# Designing a minibinder against ComGE

How can a small protein hold on to a surface that is oily in one stretch and charged in the next? Competence protein ComGE from Lactococcus posed that problem: its long helix began with hydrophobic side chains, turned polar, and led into a set of strands.

The target sequence was: MSLLVFFVTVVLEQVIQVKKQTAMENREIEALNVAHMAVDTGEKYLKLNGVEISIEETSTQMTIRESGEVLIVLEKK

The starting binder had 68 residues, forming a short strand and two helices: PPPIPLSEDGVQTLVDRTLEIQRRRRARLADAILRIIVTASFVAEYGGEGAARIARSIARLAIDDLLD

In silico complex, binder last:
């Protein structure tokens, strides 16, 4: 494999991985924003702009899920 | 309905999560740029003048795209 083909492969891998991870992170930040809105409005369920947030409470914890996946766990007072 | 009472610690946890994501993003970007530059330097050292010119052009375009 020539040096240029190797170099192009490295470049493509780096660009693709960065863009994939950035897109995932943008979704997570958007989900955190919707979660904050749900908390502020008192809604245990909120769907906004394709982001679906549900909040489950126990005596000690508040678990915030985005489309079934745990987004963040907060301690209650 | 009334707002769900979230402690100041809970609000801070949400903020800290966002800041952590942004820190990881910056680190990933810096690492990618470094890998592109280092690999382009190998082409410049071992690949001859024509290959070096091509690699520098591709590196510039890729880095510009990543920073956009």

Every structure and outcome here was computed, so binding was predicted and never measured. Each variant was made from, and compared with, the best design so far, called the template. All changes refer to binder positions.

## 1. Along the first helix

L14V+R35L+I36L+A40W was predicted to bind far worse than the starting template. The smaller Val14 traded the target's His36 and Ile72 for Leu32. Binder Leu35 and Trp40 kept their partners, but Leu36 held only the target's Val11, letting go of Gln14. Poorer hydrophobic fit may have contributed, though no change was isolated.

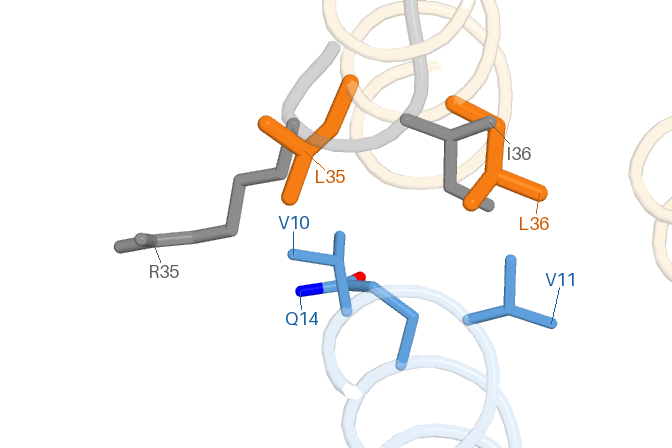
I36L and R35L near target Val10, Val11 and Gln14, with old side chains gray, new ones orange and target residues blue. Only one of the repeated predictions is pictured each time, with dashes for its possible hydrogen bonds; some don't hold up in repeat predictions, and the text doesn't count them.

## 2. The tail and second helix

P2E+D9Q+A51L+A55W also scored far below the template. Binder positions 2 and 9 remained peripheral, while Leu51 settled against the target's Leu4. Where Ala55 had met the target's Phe7, tryptophan reached Val8, Val11 and Leu12, and binder Ile36 lost its partners. The large ring may have pushed the helices out of place.

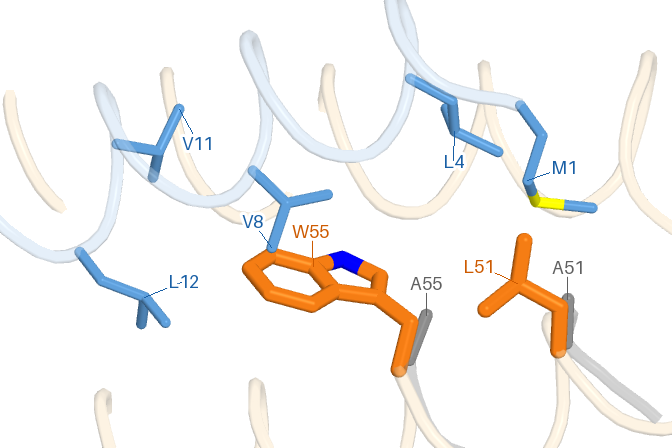
A55W and A51L with target Leu4, Val8, Val11 and Leu12, the old binder overlaid on the new pose.

## 3. Position 51

A51R ranked about level with the template, which stayed. Alanine in the second helix had only grazed the target's Leu4, whereas arginine lay against it. Extra contact at this edge brought no evident benefit.

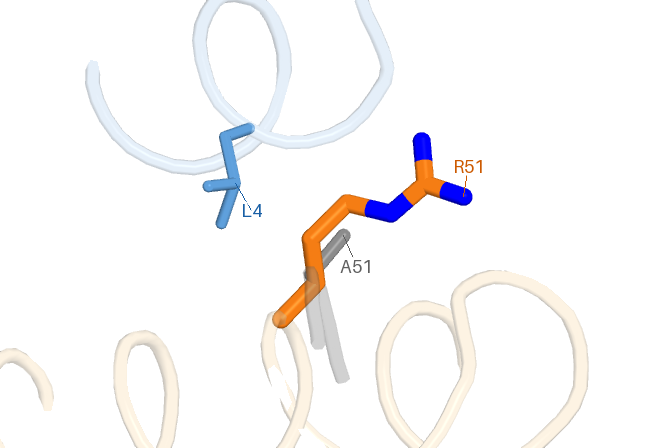
A51R beside target Leu4.

## 4. Position 21

I21K was predicted to bind more weakly. In the first helix, isoleucine had rested against the target's Glu25, Glu28 and Ile29. Lysine gained a salt bridge to Glu28 but left Glu25, and binder Arg25 lost its own bridge to Glu25. Even among acids, a branched hydrophobic side chain apparently fitted better.

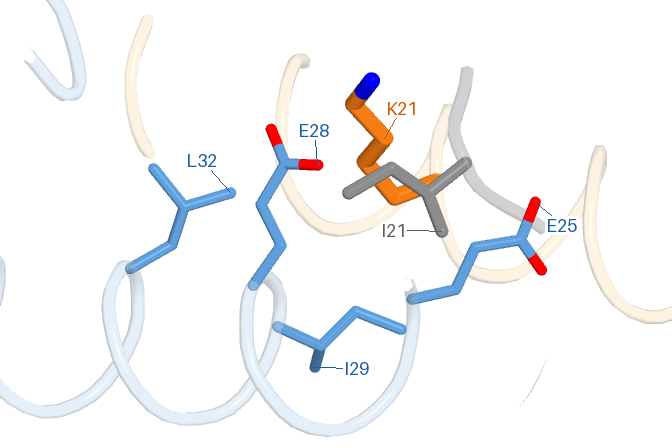
I21K among target Glu25, Glu28, Ile29 and Leu32.

## 5. A loop and both helices

S7T+R28H+A40L+A59G ranked lower than the template. Binder His28 made hydrogen bonds to the target's Gln21 and Glu25, but lacked arginine's salt bridge and its reach to Val18. Binder Thr7 loosened from the target's Lys77, and Ile4 lost its backbone bond to the target's Val39. Positions 40 and 59 changed little in their contacts.

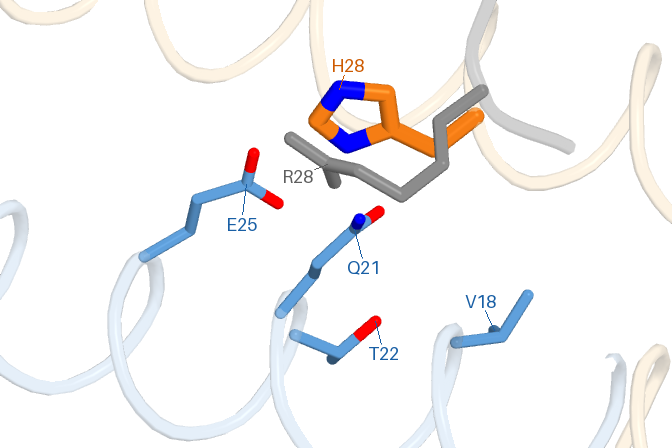
R28H near target Val18, Gln21, Thr22 and Glu25.

## 6. The N-terminus

P1N+P2S+P3Y+I4V scored about the same as the template and was not kept. The changed residues had no stable contact left, although Ile4 had been hydrogen-bonded to the target's Val39. Meanwhile, binder Val11 and Thr18 picked up the target's His36 and Ile29. The original tail contacts thus seemed replaceable.

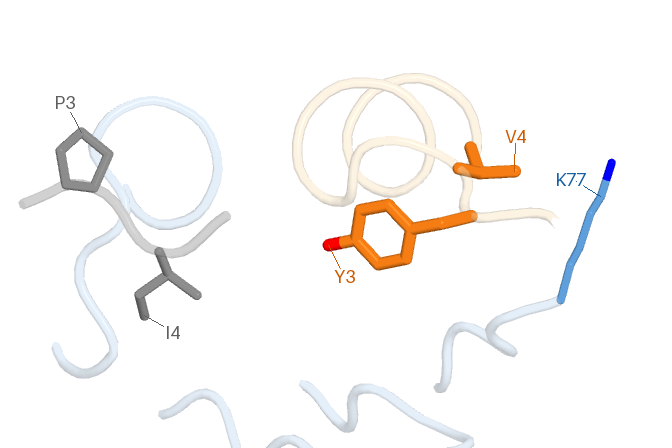
I4V and P3Y with target Lys77, the old binder overlaid on the new pose.

## 7. The strand and both helices

P3E+R28K+R35Q+I58V was predicted to bind worse. Binder Lys28 preserved the salt bridge to the target's Glu25 but no longer reached Val18, while Gln35 and Val58 kept their partners. Binder Glu3 lost proline's contact with the target's Asp40, possibly through charge repulsion, and neighbouring Ile4 let go of the target's Val39.

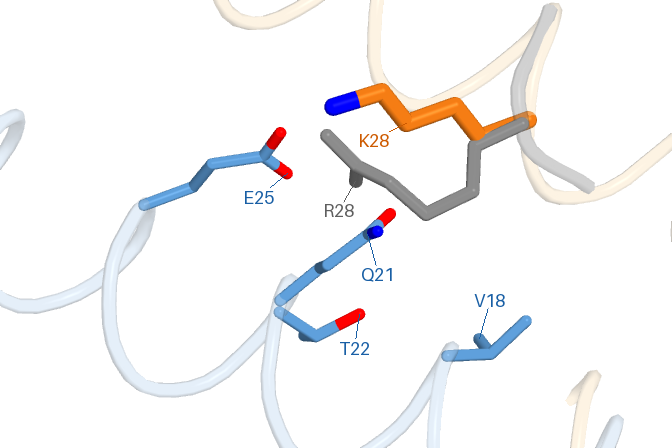
R28K near target Val18, Gln21, Thr22 and Glu25.

## 8. Position 39

T39A left the ranking essentially unchanged, and the template stood. Alanine in the first helix still met the target's Phe7 and Val10, giving up only Phe6. Threonine's extra bulk and hydroxyl appeared dispensable.

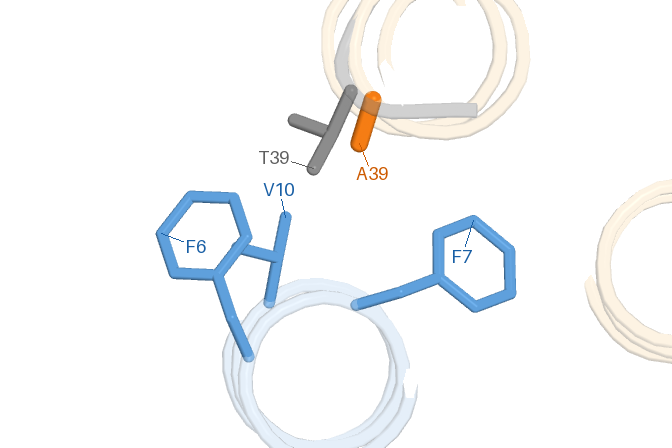
T39A facing target Phe6, Phe7 and Val10.

## 9. Positions 4, 28, 51 and 62

I4V+R28L+A51P+A62S scored below the template. Binder Val4 lost isoleucine's hold around the target's Val39, and Leu28 retained the target's Val18 and Gln21 but could form no salt bridge. Binder Pro51 and Ser62 stayed marginal. Since variant 6 had tolerated I4V, the lost charge or a proline within a helix seemed likelier causes.

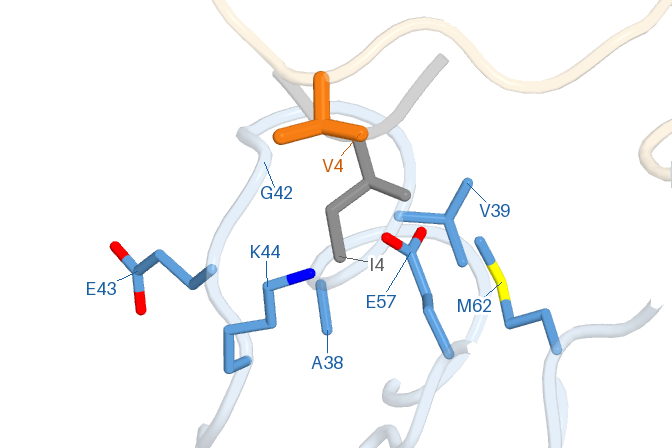
I4V near target Val39, Gly42, Glu57 and Met62.

## 10. Position 36

With I36E, the design was predicted to bind far more weakly. Isoleucine had sat against the target's Val11 and Gln14; glutamate kept only Val11. Binder Ile58 also lost that valine, and Arg25 lost its salt bridge. A carboxylate was probably costly on this oily face, with no positive partner to offset shedding its water.

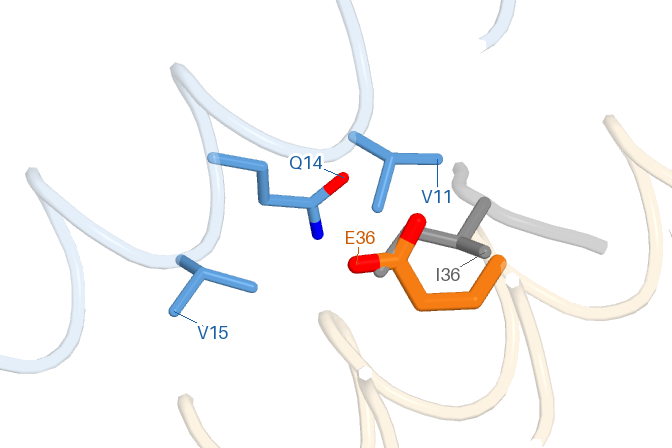
I36E beside target Val11, Gln14 and Val15.

## 11. Position 18

T18V was predicted to bind better and became the template. Both side chains only brushed the target's Leu32, so direct contacts did not explain the gain. Swapping a hydroxyl for a methyl may have suited that nonpolar neighbourhood. Farther off, binder Pro5 gained a backbone hydrogen bond to the target's Lys77.

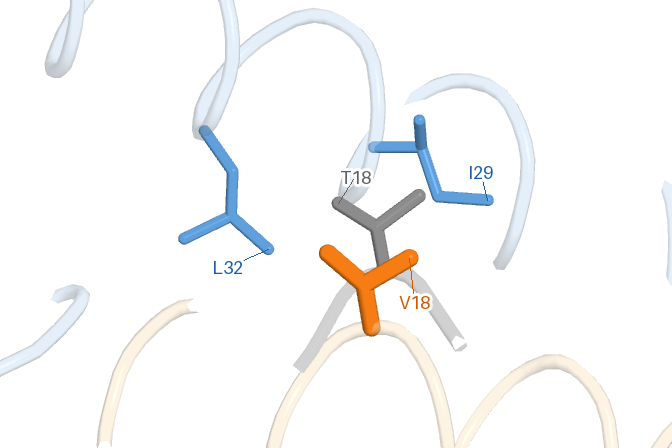
T18V near target Ile29 and Leu32.

## 12. The strand and first helix

P3H+G10P+R35V+F42R ranked higher still and became the template, with Val18 retained. Binder position 3 moved from the target's Asp40 to Val73 and Glu75, hydrogen-bonding to the latter. Binder Pro2 and Ile4 now paired their backbones with the target's last strand, and Pro10 sat against the target's Val39 and Met62, which glycine had not. Binder Val35 kept the target's Gln14, while Arg42 drew back from the target's Leu3. The new strand pairing plausibly helped, but no single change could be credited.

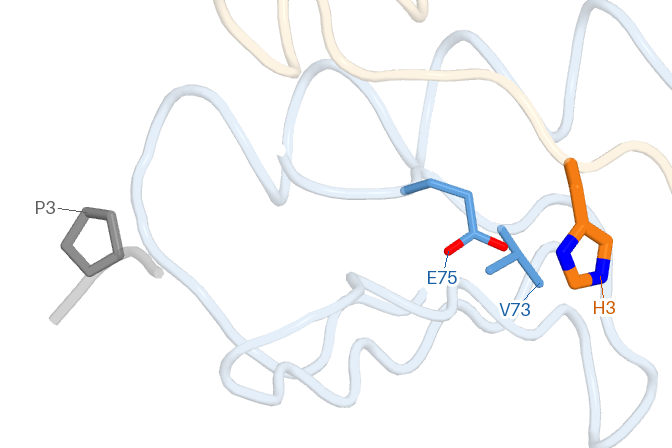
P3H with target Val73 and Glu75, the old binder overlaid on the new pose.

## 13. Positions 6, 10, 14 and 42

L6F+P10Y+L14Q+R42M scored far below the new template. Binder Leu14 had filled a pocket lined by the target's Ala35, His36, Val39, Ile64, Ile72 and Leu74. Glutamine instead hydrogen-bonded to the target's Leu32 backbone, and Tyr10 took over much of the pocket. Binder Phe6 lost the target strand, as did Pro2, while Met42 stayed peripheral. Tyrosine apparently could not make up for these losses.

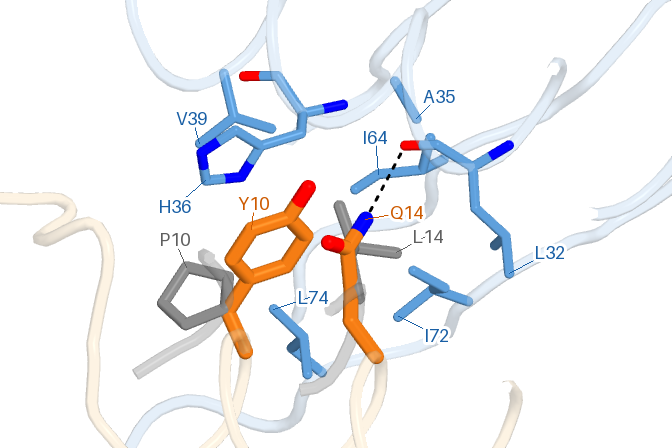
P10Y and L14Q among target Leu32, His36, Val39, Ile64, Ile72 and Leu74.

## 14. The tail and both helices

P2F+L6N+I36F+D65Q was predicted to bind worse. Binder Phe2 and Asn6 kept their backbone bonds but shed side-chain contacts along the target strand. Binder Phe36 added the target's Val15, while Gln65 exchanged a salt bridge with the target's Lys19 for a hydrogen bond. Backbone pairing alone seemed insufficient.

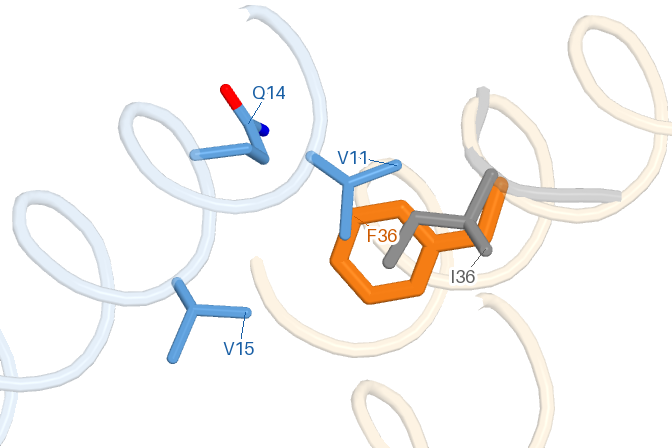
I36F against target Val11, Gln14 and Val15.

## 15. Around the short strand

I4V+P5E+P10E+I54T ranked lower than the template. Binder Val4 left the target strand for Val39, Glu5 found no partner, and Glu10 traded the target's Val39 and Met62 for Leu74. Binder Thr54 still met the target's Leu4. The broken strand pairing probably mattered, as may a new charge on a hydrophobic surface.

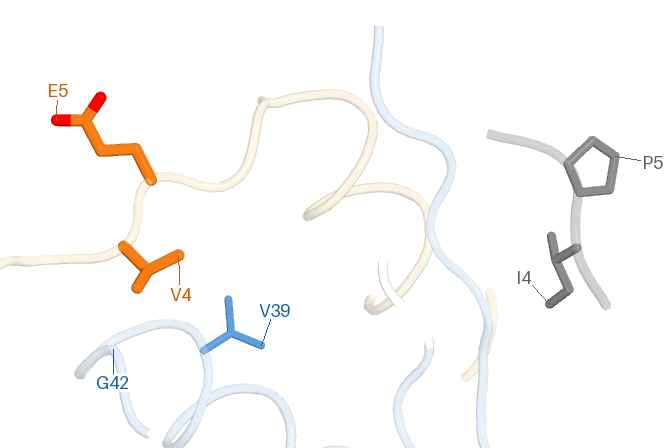
I4V and P5E with target Val39 and Gly42, the old binder overlaid on the new pose.

## 16. Two loops and the second helix

L6I+G47I+I58F+D65Q was predicted to bind more weakly. Binder Ile6 preserved leucine's contacts, Ile47 engaged the target's Leu3 and Leu4, and Phe58 added the target's Val8 and Leu12. However, binder Gln65 and Arg25 lost their salt bridges, which may have outweighed the added hydrophobic contact.

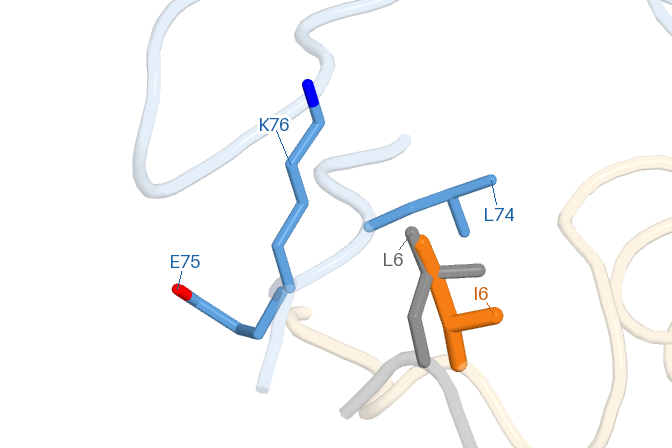
L6I beside target Leu74, Glu75 and Lys76.

## 17. The middle of the first helix

L14M+V15I+R28E+L29E scored below the template. Binder Met14 gained the target's Leu32 but lost Ile72 and Leu74, while positions 15 and 29 remained marginal. Binder Glu28 put a negative charge beside the target's Glu25, presumably turning attraction into repulsion.

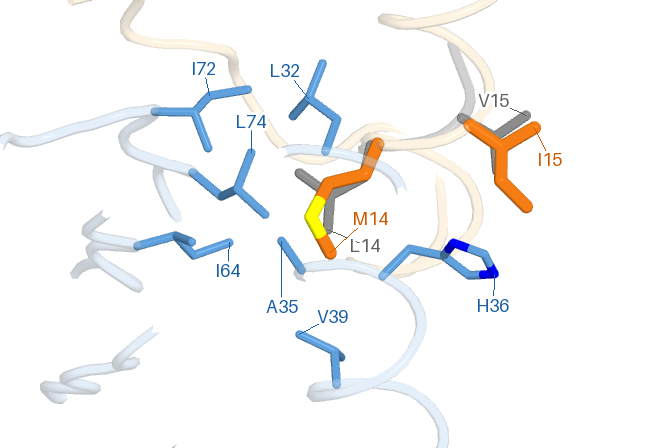
L14M and V15I near target Leu32, His36, Val39, Ile72 and Leu74.

## 18. Positions 1, 28, 32 and 36

P1I+R28Q+A32L+I36F ranked lower too. Binder Ile1 kept the target's Val70, but Gln28 managed only a hydrogen bond to the target's Gln21. Binder Leu32 pressed against the target's Gln14 and Phe36 reached its Val15, while binder Val35 and Ile58 each lost a partner. Crowding and the missing salt bridge were both plausible causes.

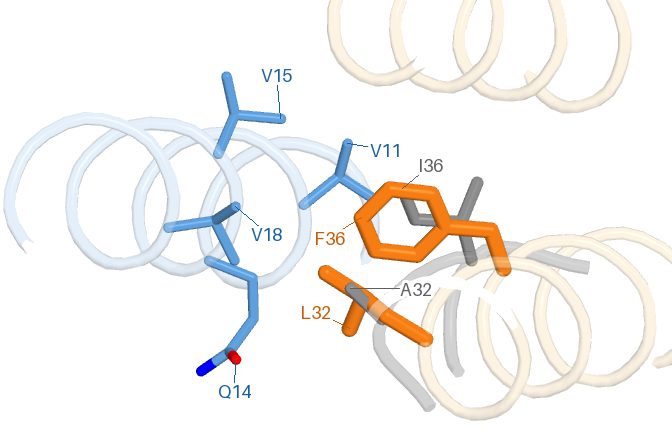
I36F and A32L near target Val11, Gln14, Val15 and Val18.

## What the predictions favored

The best design was variant 12, carrying P3H+G10P+T18V+R35V+F42R. It was predicted to bind more tightly than the start, with a confidently modelled interface.

Its sequence was: PPHIPLSEDPVQTLVDRVLEIQRRRRARLADAILVIIVTASRVAEYGGEGAARIARSIARLAIDDLLD

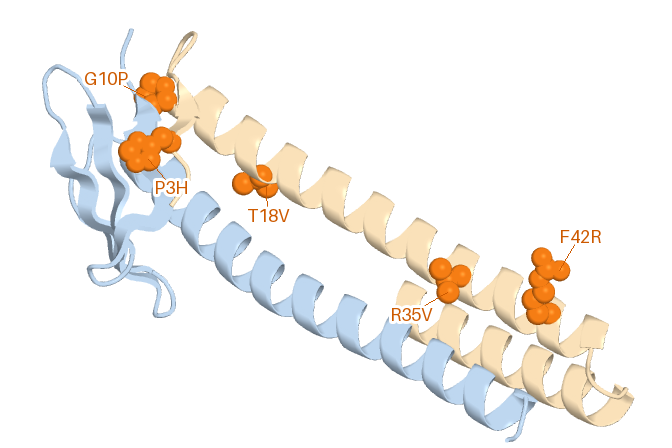
The final complex, with the target pale blue, the binder pale orange and side chains that differ from the start as orange spheres.

Along the target's last strand, the predictions favored backbone pairing through binder Pro2, Ile4 and Leu6, with His3 bonded to the target's Glu75. Nearby they favored nonpolar side chains: binder Pro10 against the target's Val39, Leu14 in the pocket, and Val18 and Ile21 beside the target's Ile29.

The charged stretch suited complementary charges: binder Arg17 with the target's Glu28, Arg25 and Arg28 with its Glu25, and Asp65 with its Lys19. Every variant replacing Arg28 or Leu14 ranked lower, though always with other changes present.

On the oily face around the target's Phe7 and Val11, the predictions favored modest aliphatic side chains such as binder Ile36, Ala40, Ala55 and Ile58, with some freedom at 39 and 51. Variants adding large aromatics there all scored lower. The clearest things to avoid, each tested alone, were lysine at binder position 21 and, above all, glutamate at 36.